# Reading a nanobody interface with a DUF3577 protein

The target is a DUF3577 domain-containing protein from Enterobacterales.

Target sequence: MTTHTERKYFDLHTRGLGYVNRLRTVTPKKGSPFMACTIAALRGTVSEPEYTYIDVRVYNAQAVSLLEGCQDALEKKQKVLIAFSIGDIYPECFTYQAGPKKDQCGCSIKGRLIKITTIKIDGHEVYREGAGESQPTDA

Starting nanobody, numbered sequentially along the chain: EVQLVESGGGLVQPGRSLTLSCAASGFDFSVTRMGWYRQAPGKQRELVAAIFLPITRYADSVKGRFTISRDNAKNSIYLQMNSLRPEDTALYYCAALRTISYKKIYWGQGTQVTVSS

Here is the predicted structure of the unmutated complex.
């Protein structure tokens, strides 16, 4: 008999708006393929936006389906803006192995994309969580 | 288990209309990209129309004549085919397009559309 889940994640969550980049499938040496992307998270003022780049694994099955549907738009270089929730952000530091920055330190922010609540493509809203719930089909 | 069941095919005269339906189950329908493909004898299967959320896409050969739509309450997509031509004759397939994470397209059994006098 299956019991209740006894464990859950801590609530280190980061929410915001950001553009989806580098949507791809990662095939690790061990384990199953997973979806990943880079979120250019918006910060600062609307008139002079700045970006924080967050490399995420895509955790939630609905988020996977939504991002899969955006593949054509991304291939066309359209701007895909999402309202996101990212869990467990942490820095990952590295040393450049080649190029003009060789031997310099770099840093990337990593996290787990756990939810998408809205999607806009080229400024047009195409998805909102809960849209149509005034006529629900759940039973 | 993903299931896609097409219906609505048949024999029609040129210039007439048909509506194809596809009932889907076994996945989160409302957020999944869906489409209609067709395969004429001796030809490769080709995209006819796709729908993702409110976004639609059409093959050039059917623009203005065919309309894809979705009813999330019925977990169904439709293809309204107007001004049918003999070159639209094909086996039409419903598809659920899940390519990034699973590299898999789910196909229905197909429904035959034949346009001839």
């Amino acid at each position: 008999m299956t019991t209740h889940t006894e464990r859950k994640y801590f609530d280190l969550h980061t929410r915001g708006l950001g553009y989806v980049n580098r949507l791809r499938t990662v095939t690790p040496k061990k384990g199953s393929p997973f979806m990943a992307c880079t979120i250019a998270a918006l910060r600062g003022t609307v008139s002079e936006p700045e970006y924080t780049y967050i490399d995420v694994r895509v955790y939630n099955a609905q988020a996977v389906s939504l991002l899969e549907g955006c593949q054509d738009a991304l291939e066309k270089k359209q701007k895909v803006l999402i309202a996101f929730s990212i869990g467990d952000i942490y820095p990952e530091c590295f040393t450049y192995q080649a190029g003009p920055k060789k031997d310099q330190c770099g840093c990337s922010i990593k996290g787990r994309l756990i939810k998408i609540t809205t999607i806009k493509i080229d400024g047009h809203e195409v998805y909102r969580e809960g849209a149509g719930e005034s006529q629900p089909t759940d039973a | 288990e993903v299931q896609l069941v097409e219906s609505g095919g048949g024999l029609v005269q040129p210039g007439r209309s048909l509506t194809l339906s596809c009932a889907a189950s076994g996945f989160d329908f409302s957020v999944t990209r869906m489409g209609w493909y067709r395969q004429a004898p001796g030809k490769q299967r080709e995209l006819v129309a796709a729908i993702f959320l409110p976004i639609t896409r059409y093959a050039d050969s059917v623009k203005g004549r065919f309309t894809i739509s979705r009813d999330n309450a019925k977990n169904s997509i439709y293809l309204q085919m107007n001004s049918l031509r003999p070159e639209d004759t094909a086996l039409y397939y419903c598809a659920a397009l899940r390519t990034i994470s699973y590299k898999k397209i789910y196909w229905g059994q197909g429904t035959q559309v034949t346009v001839s006098s």

All structures here are generated by a model, and the effects on binding are predicted from them rather than measured.

## Trial 1: L53D

Binder L53, in CDR2, rests against target V126 and Y127 on a strand. What happens if it becomes aspartate?

Result: The change is predicted to diminish binding sharply, and the nanobody cannot be placed reliably. A charged carboxylate is probably a poor partner for these largely nonpolar side chains.

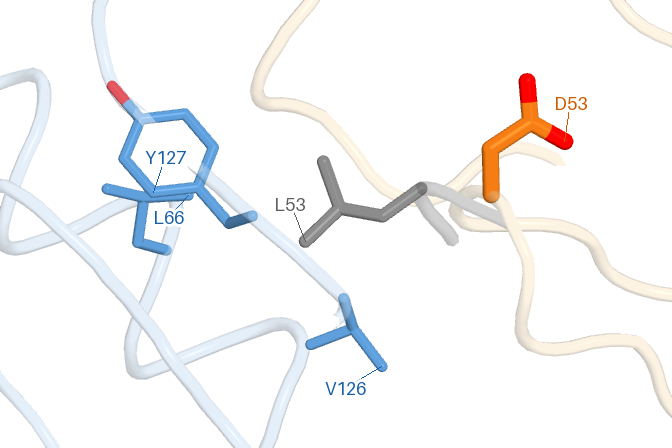
L53D overlaid on the earlier pose, with the old side chain gray, the new one orange, and target L66, V126 and Y127 blue. Here and below, any dashes link polar atoms that lie close in one sampled model; a bond that most other predictions lack is treated as absent in the text.

## Trial 2: R57K/R98S

Binder R57 in CDR2 forms a salt bridge with target D72, while R98 in CDR3 grazes target S65 and E68. How do lysine and serine compare?

Result: The modelled interface deteriorates greatly, leaving no dependable pose. Weaker pairing with the target's acidic residues may be responsible, but neither change can be blamed individually.

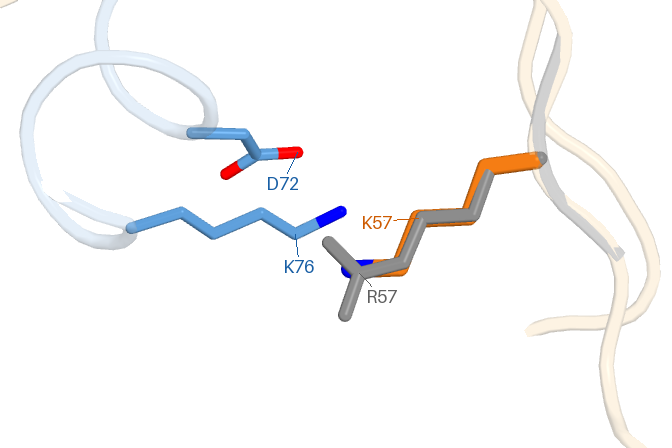
R57K overlaid on the earlier pose, near target D72 and K76.

## Trial 3: I100L

Binder I100, in CDR3, contacts target M35, E68 and Q71, and its backbone hydrogen-bonds to target T25. Does switching to its isomer, leucine, matter?

Result: I100L is predicted to be beneficial and joins the running best. L100 holds no consistent target contact in this model, so the contacts do not explain the gain.

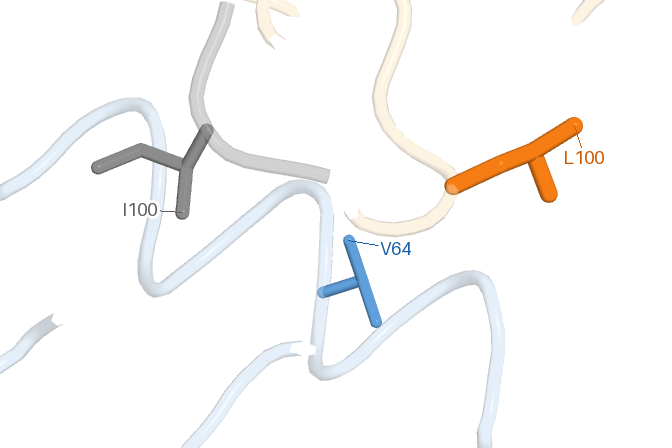
I100L near target V64, with the old binder overlaid on the new pose.

## Trial 4: P54R

Binder P54, in CDR2, lies against target V126. What does a long, charged arginine do in its place?

Result: The change is predicted to be deleterious. R54 hydrogen-bonds to the backbone of target E125, which may not repay the loss of proline's packing and rigidity.

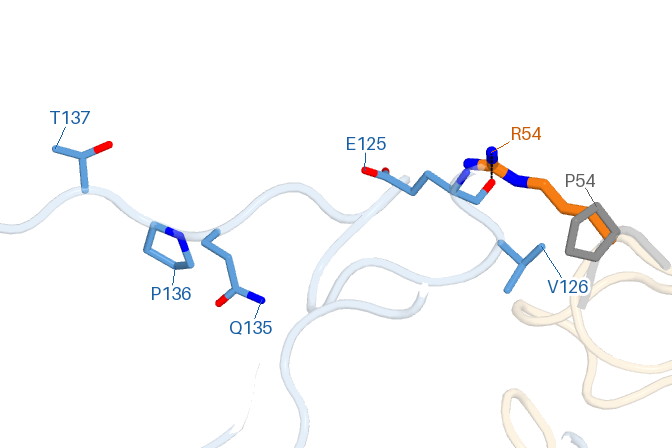
P54R beside target E125, V126 and Q135.

## Trial 5: P54G

Suppose the same binder proline, next to target V126, becomes glycine. How does having no side chain compare?

Result: The modelled interface deteriorates relative to the running best. G54 only brushes target T137. Both a larger and a smaller residue fall short, suggesting that the proline ring itself contributes.

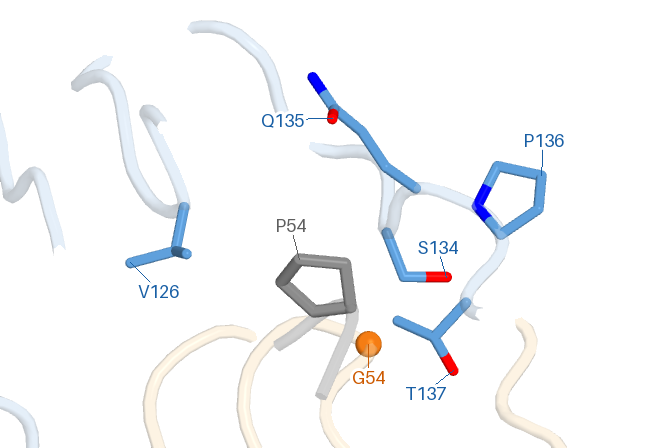
P54G beside target V126, Q135 and T137.

## Trial 6: I55V

Binder I55, in CDR2, also leans on target V126. What follows from trimming it by one carbon?

Result: I55V is predicted to diminish binding. Valine still reaches V126, while binder R57 now sits near the similarly charged target K76. Looser packing and that repulsion could both contribute.

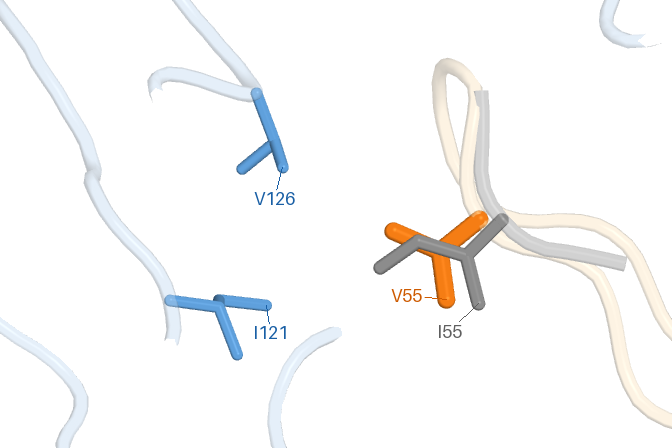
I55V with target I121 and V126.

## Trial 7: I51L

Binder I51, in CDR2, makes no lasting contact with the target. What should we expect from leucine here?

Result: The change is predicted to be strongly deleterious, and the model finds no trustworthy placement. Contacts offer no explanation, though I51 may support the shape of CDR2 from within.

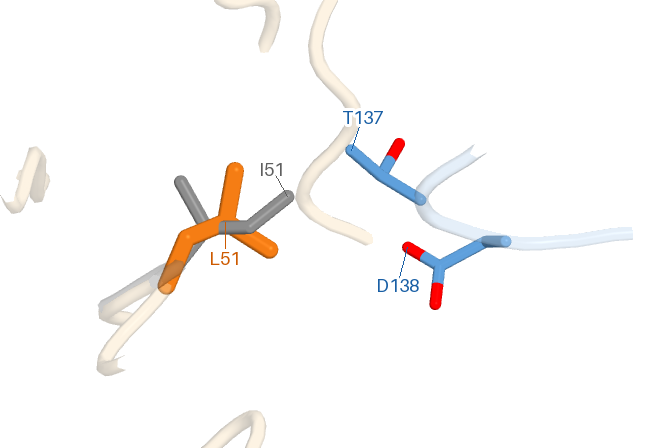
I51L overlaid on the earlier pose, with target T137 and D138.

## Trial 8: F52V

Binder F52, in CDR2, covers L66, G69 and C70 on a target helix. How does the smaller valine fare?

Result: The modelled interface deteriorates severely, and the pose becomes uncertain. Glycine leaves a shallow hollow on a helix, which a broad aromatic ring probably fills better than valine.

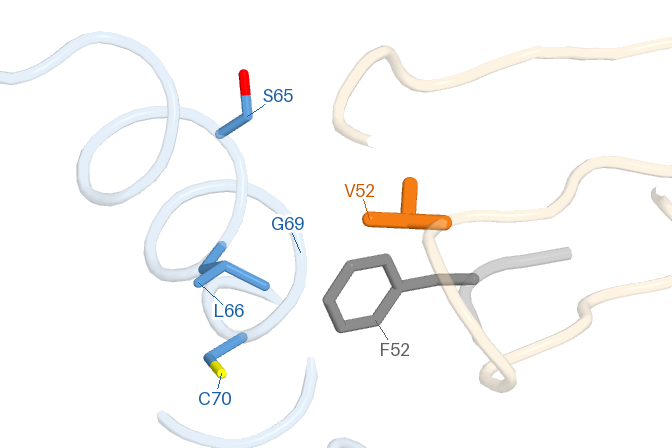
F52V facing target S65, L66, G69 and C70.

## Trial 9: I55G

Return to binder I55 and its contact with target V126. What if the side chain is removed altogether?

Result: I55G is predicted to diminish binding greatly, with no reliable pose. The order of isoleucine, then valine, then glycine suggests that nonpolar bulk matters here.

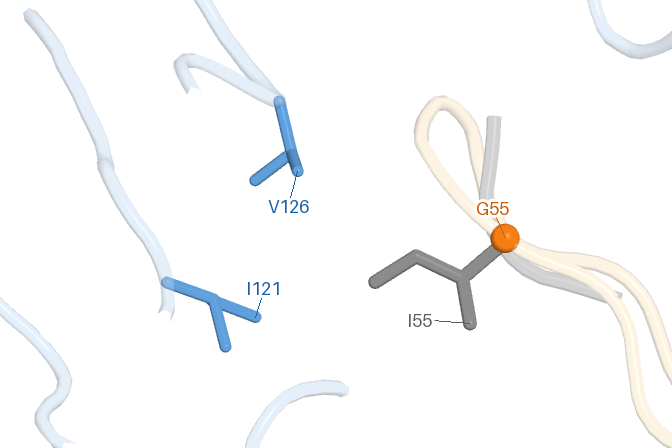
I55G overlaid on the earlier pose, near target I121 and V126.

## Trial 10: R57Y

Binder R57 pairs its positive charge with target D72. What is the effect of an uncharged, aromatic tyrosine?

Result: R57Y is predicted to be deleterious. Y57 keeps no regular contact with the target, so the missing salt bridge is the likely cost.

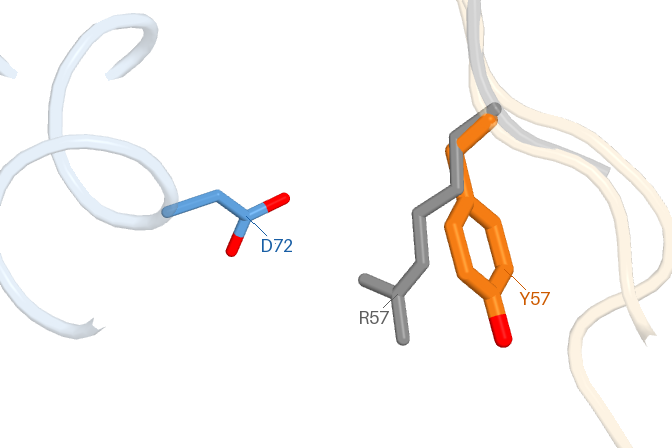
R57Y near target D72.

## Trial 11: R33K/P54R

Binder R33, in CDR1, also forms a salt bridge with target D72, and binder P54 meets target V126. What happens with lysine at 33 and arginine at 54?

Result: The pair is predicted to boost binding, and both changes enter the running best. K33 keeps the salt bridge, while R54 only skims target E125 and V126. This variant differs from that of trial 4 only by R33K, which points to lysine as the helpful change. Its shorter side chain may fit better beside D72.

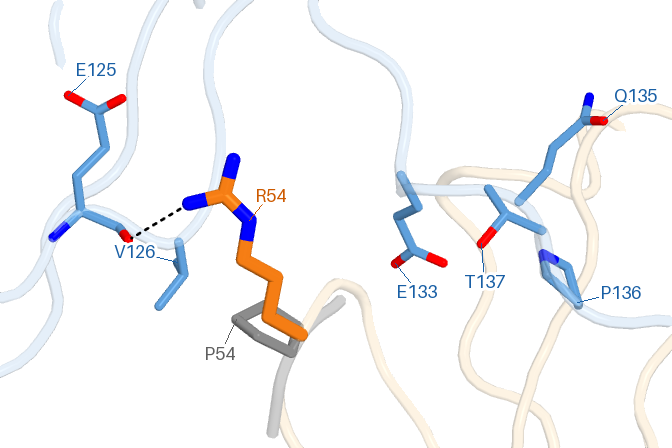
P54R among target E125, V126, E133 and Q135.

## Trial 12: L97K/R98N

In CDR3 of the running best, L97 lightly touches target E68, while R98 lies along that glutamate and forms a salt bridge with it. What if the positive charge moves one position earlier?

Result: The modelled interface deteriorates markedly. K97 takes over the salt bridge, but N98 disengages and the pose shifts. Binder V31 loses target S65, binder L100 loses a contact it had gained with target L23, and binder T99 loses its backbone hydrogen bond to E68. Charge placement seems to matter, although the two changes cannot be separated.

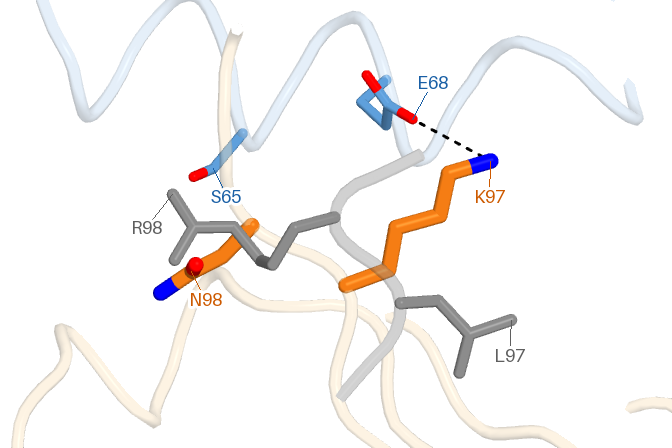
L97K/R98N near target S65 and E68, with the old binder overlaid on the new pose.

## Trial 13: S101L

Binder S101, in CDR3, hydrogen-bonds to target E68 through both backbone and side chain. How does a nonpolar leucine compare?

Result: The modelled interface improves, and S101L is carried forward. L101 nestles against target P33, F34 and V64. Burying this hydrophobic patch probably outweighs the lost hydrogen bonds.

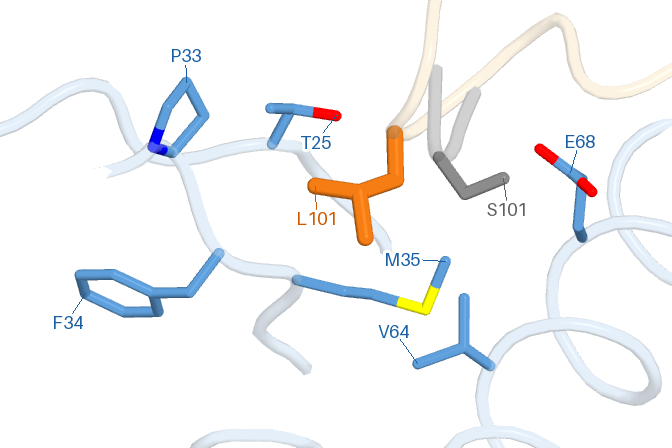
S101L with target P33, F34, V64 and E68.

## Trial 14: R54G

Binder R54 now rests against Q135 in a target loop. What does glycine do here?

Result: The change is predicted to be neutral, and the running best keeps R54. G54 has no persistent target contact, suggesting that the arginine's contact adds little.

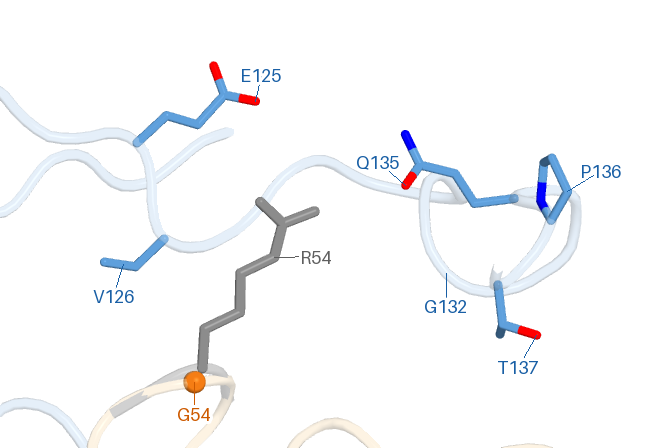
R54G near target E125, V126 and Q135.

## Trial 15: F52L

Binder F52 still sits over target L66, G69 and C70. How does leucine, nonpolar and larger than valine, perform?

Result: F52L is predicted to be highly deleterious, and no convincing pose emerges. Taken with F52V, this suggests that the site needs the ring's size or flatness as well as its hydrophobicity.

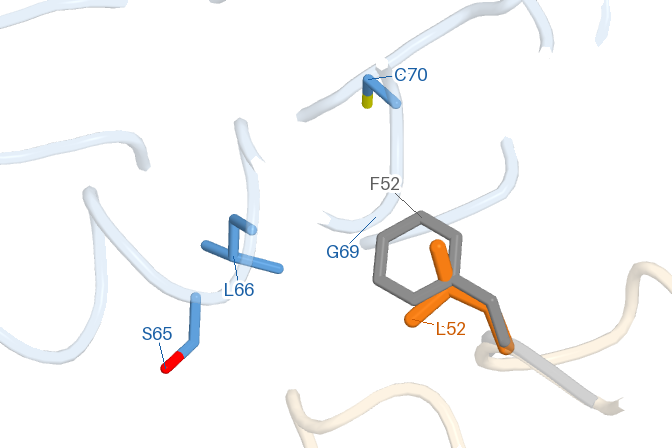
F52L overlaid on the earlier pose, facing target S65, L66, G69 and C70.

## What the predictions favor

The best design of the series carries R33K/P54R/I100L/S101L. Its interface is modelled with confidence, and it is predicted to bind far better than the starting nanobody.

Final sequence: EVQLVESGGGLVQPGRSLTLSCAASGFDFSVTKMGWYRQAPGKQRELVAAIFLRITRYADSVKGRFTISRDNAKNSIYLQMNSLRPEDTALYYCAALRTLLYKKIYWGQGTQVTVSS

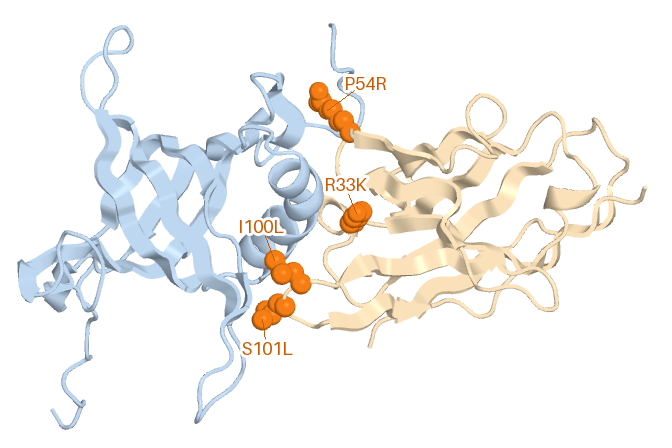
The final complex, with the target pale blue, the binder pale orange and the side chains that differ from the start as orange spheres.

The predictions favor a hydrophobic CDR2, with phenylalanine at 52 over the target helix at G69, and leucine at 53 and isoleucine at 55 against target V126. In CDR3 they favor leucine at 101, facing target P33, F34 and V64, and at 100. In the final model, L100 contacts target L23, M35, E68 and Q71, and its backbone hydrogen-bonds to target T25 and E68.

Positive charges complement this packing: lysine at binder 33 pairs with target D72, and arginine at 98 with target E68. Arginine is also preferred to tyrosine at 57, although its salt bridge is not among the final contacts. At 54, proline beats both replacements made alone, while arginine and glycine are about equal.

On the binder, the predictions argue against an acid at 53, smaller side chains at 52 or 55, and paired changes that remove R98. They also favor leaving I51 intact, even though it shows no steady contact with the target.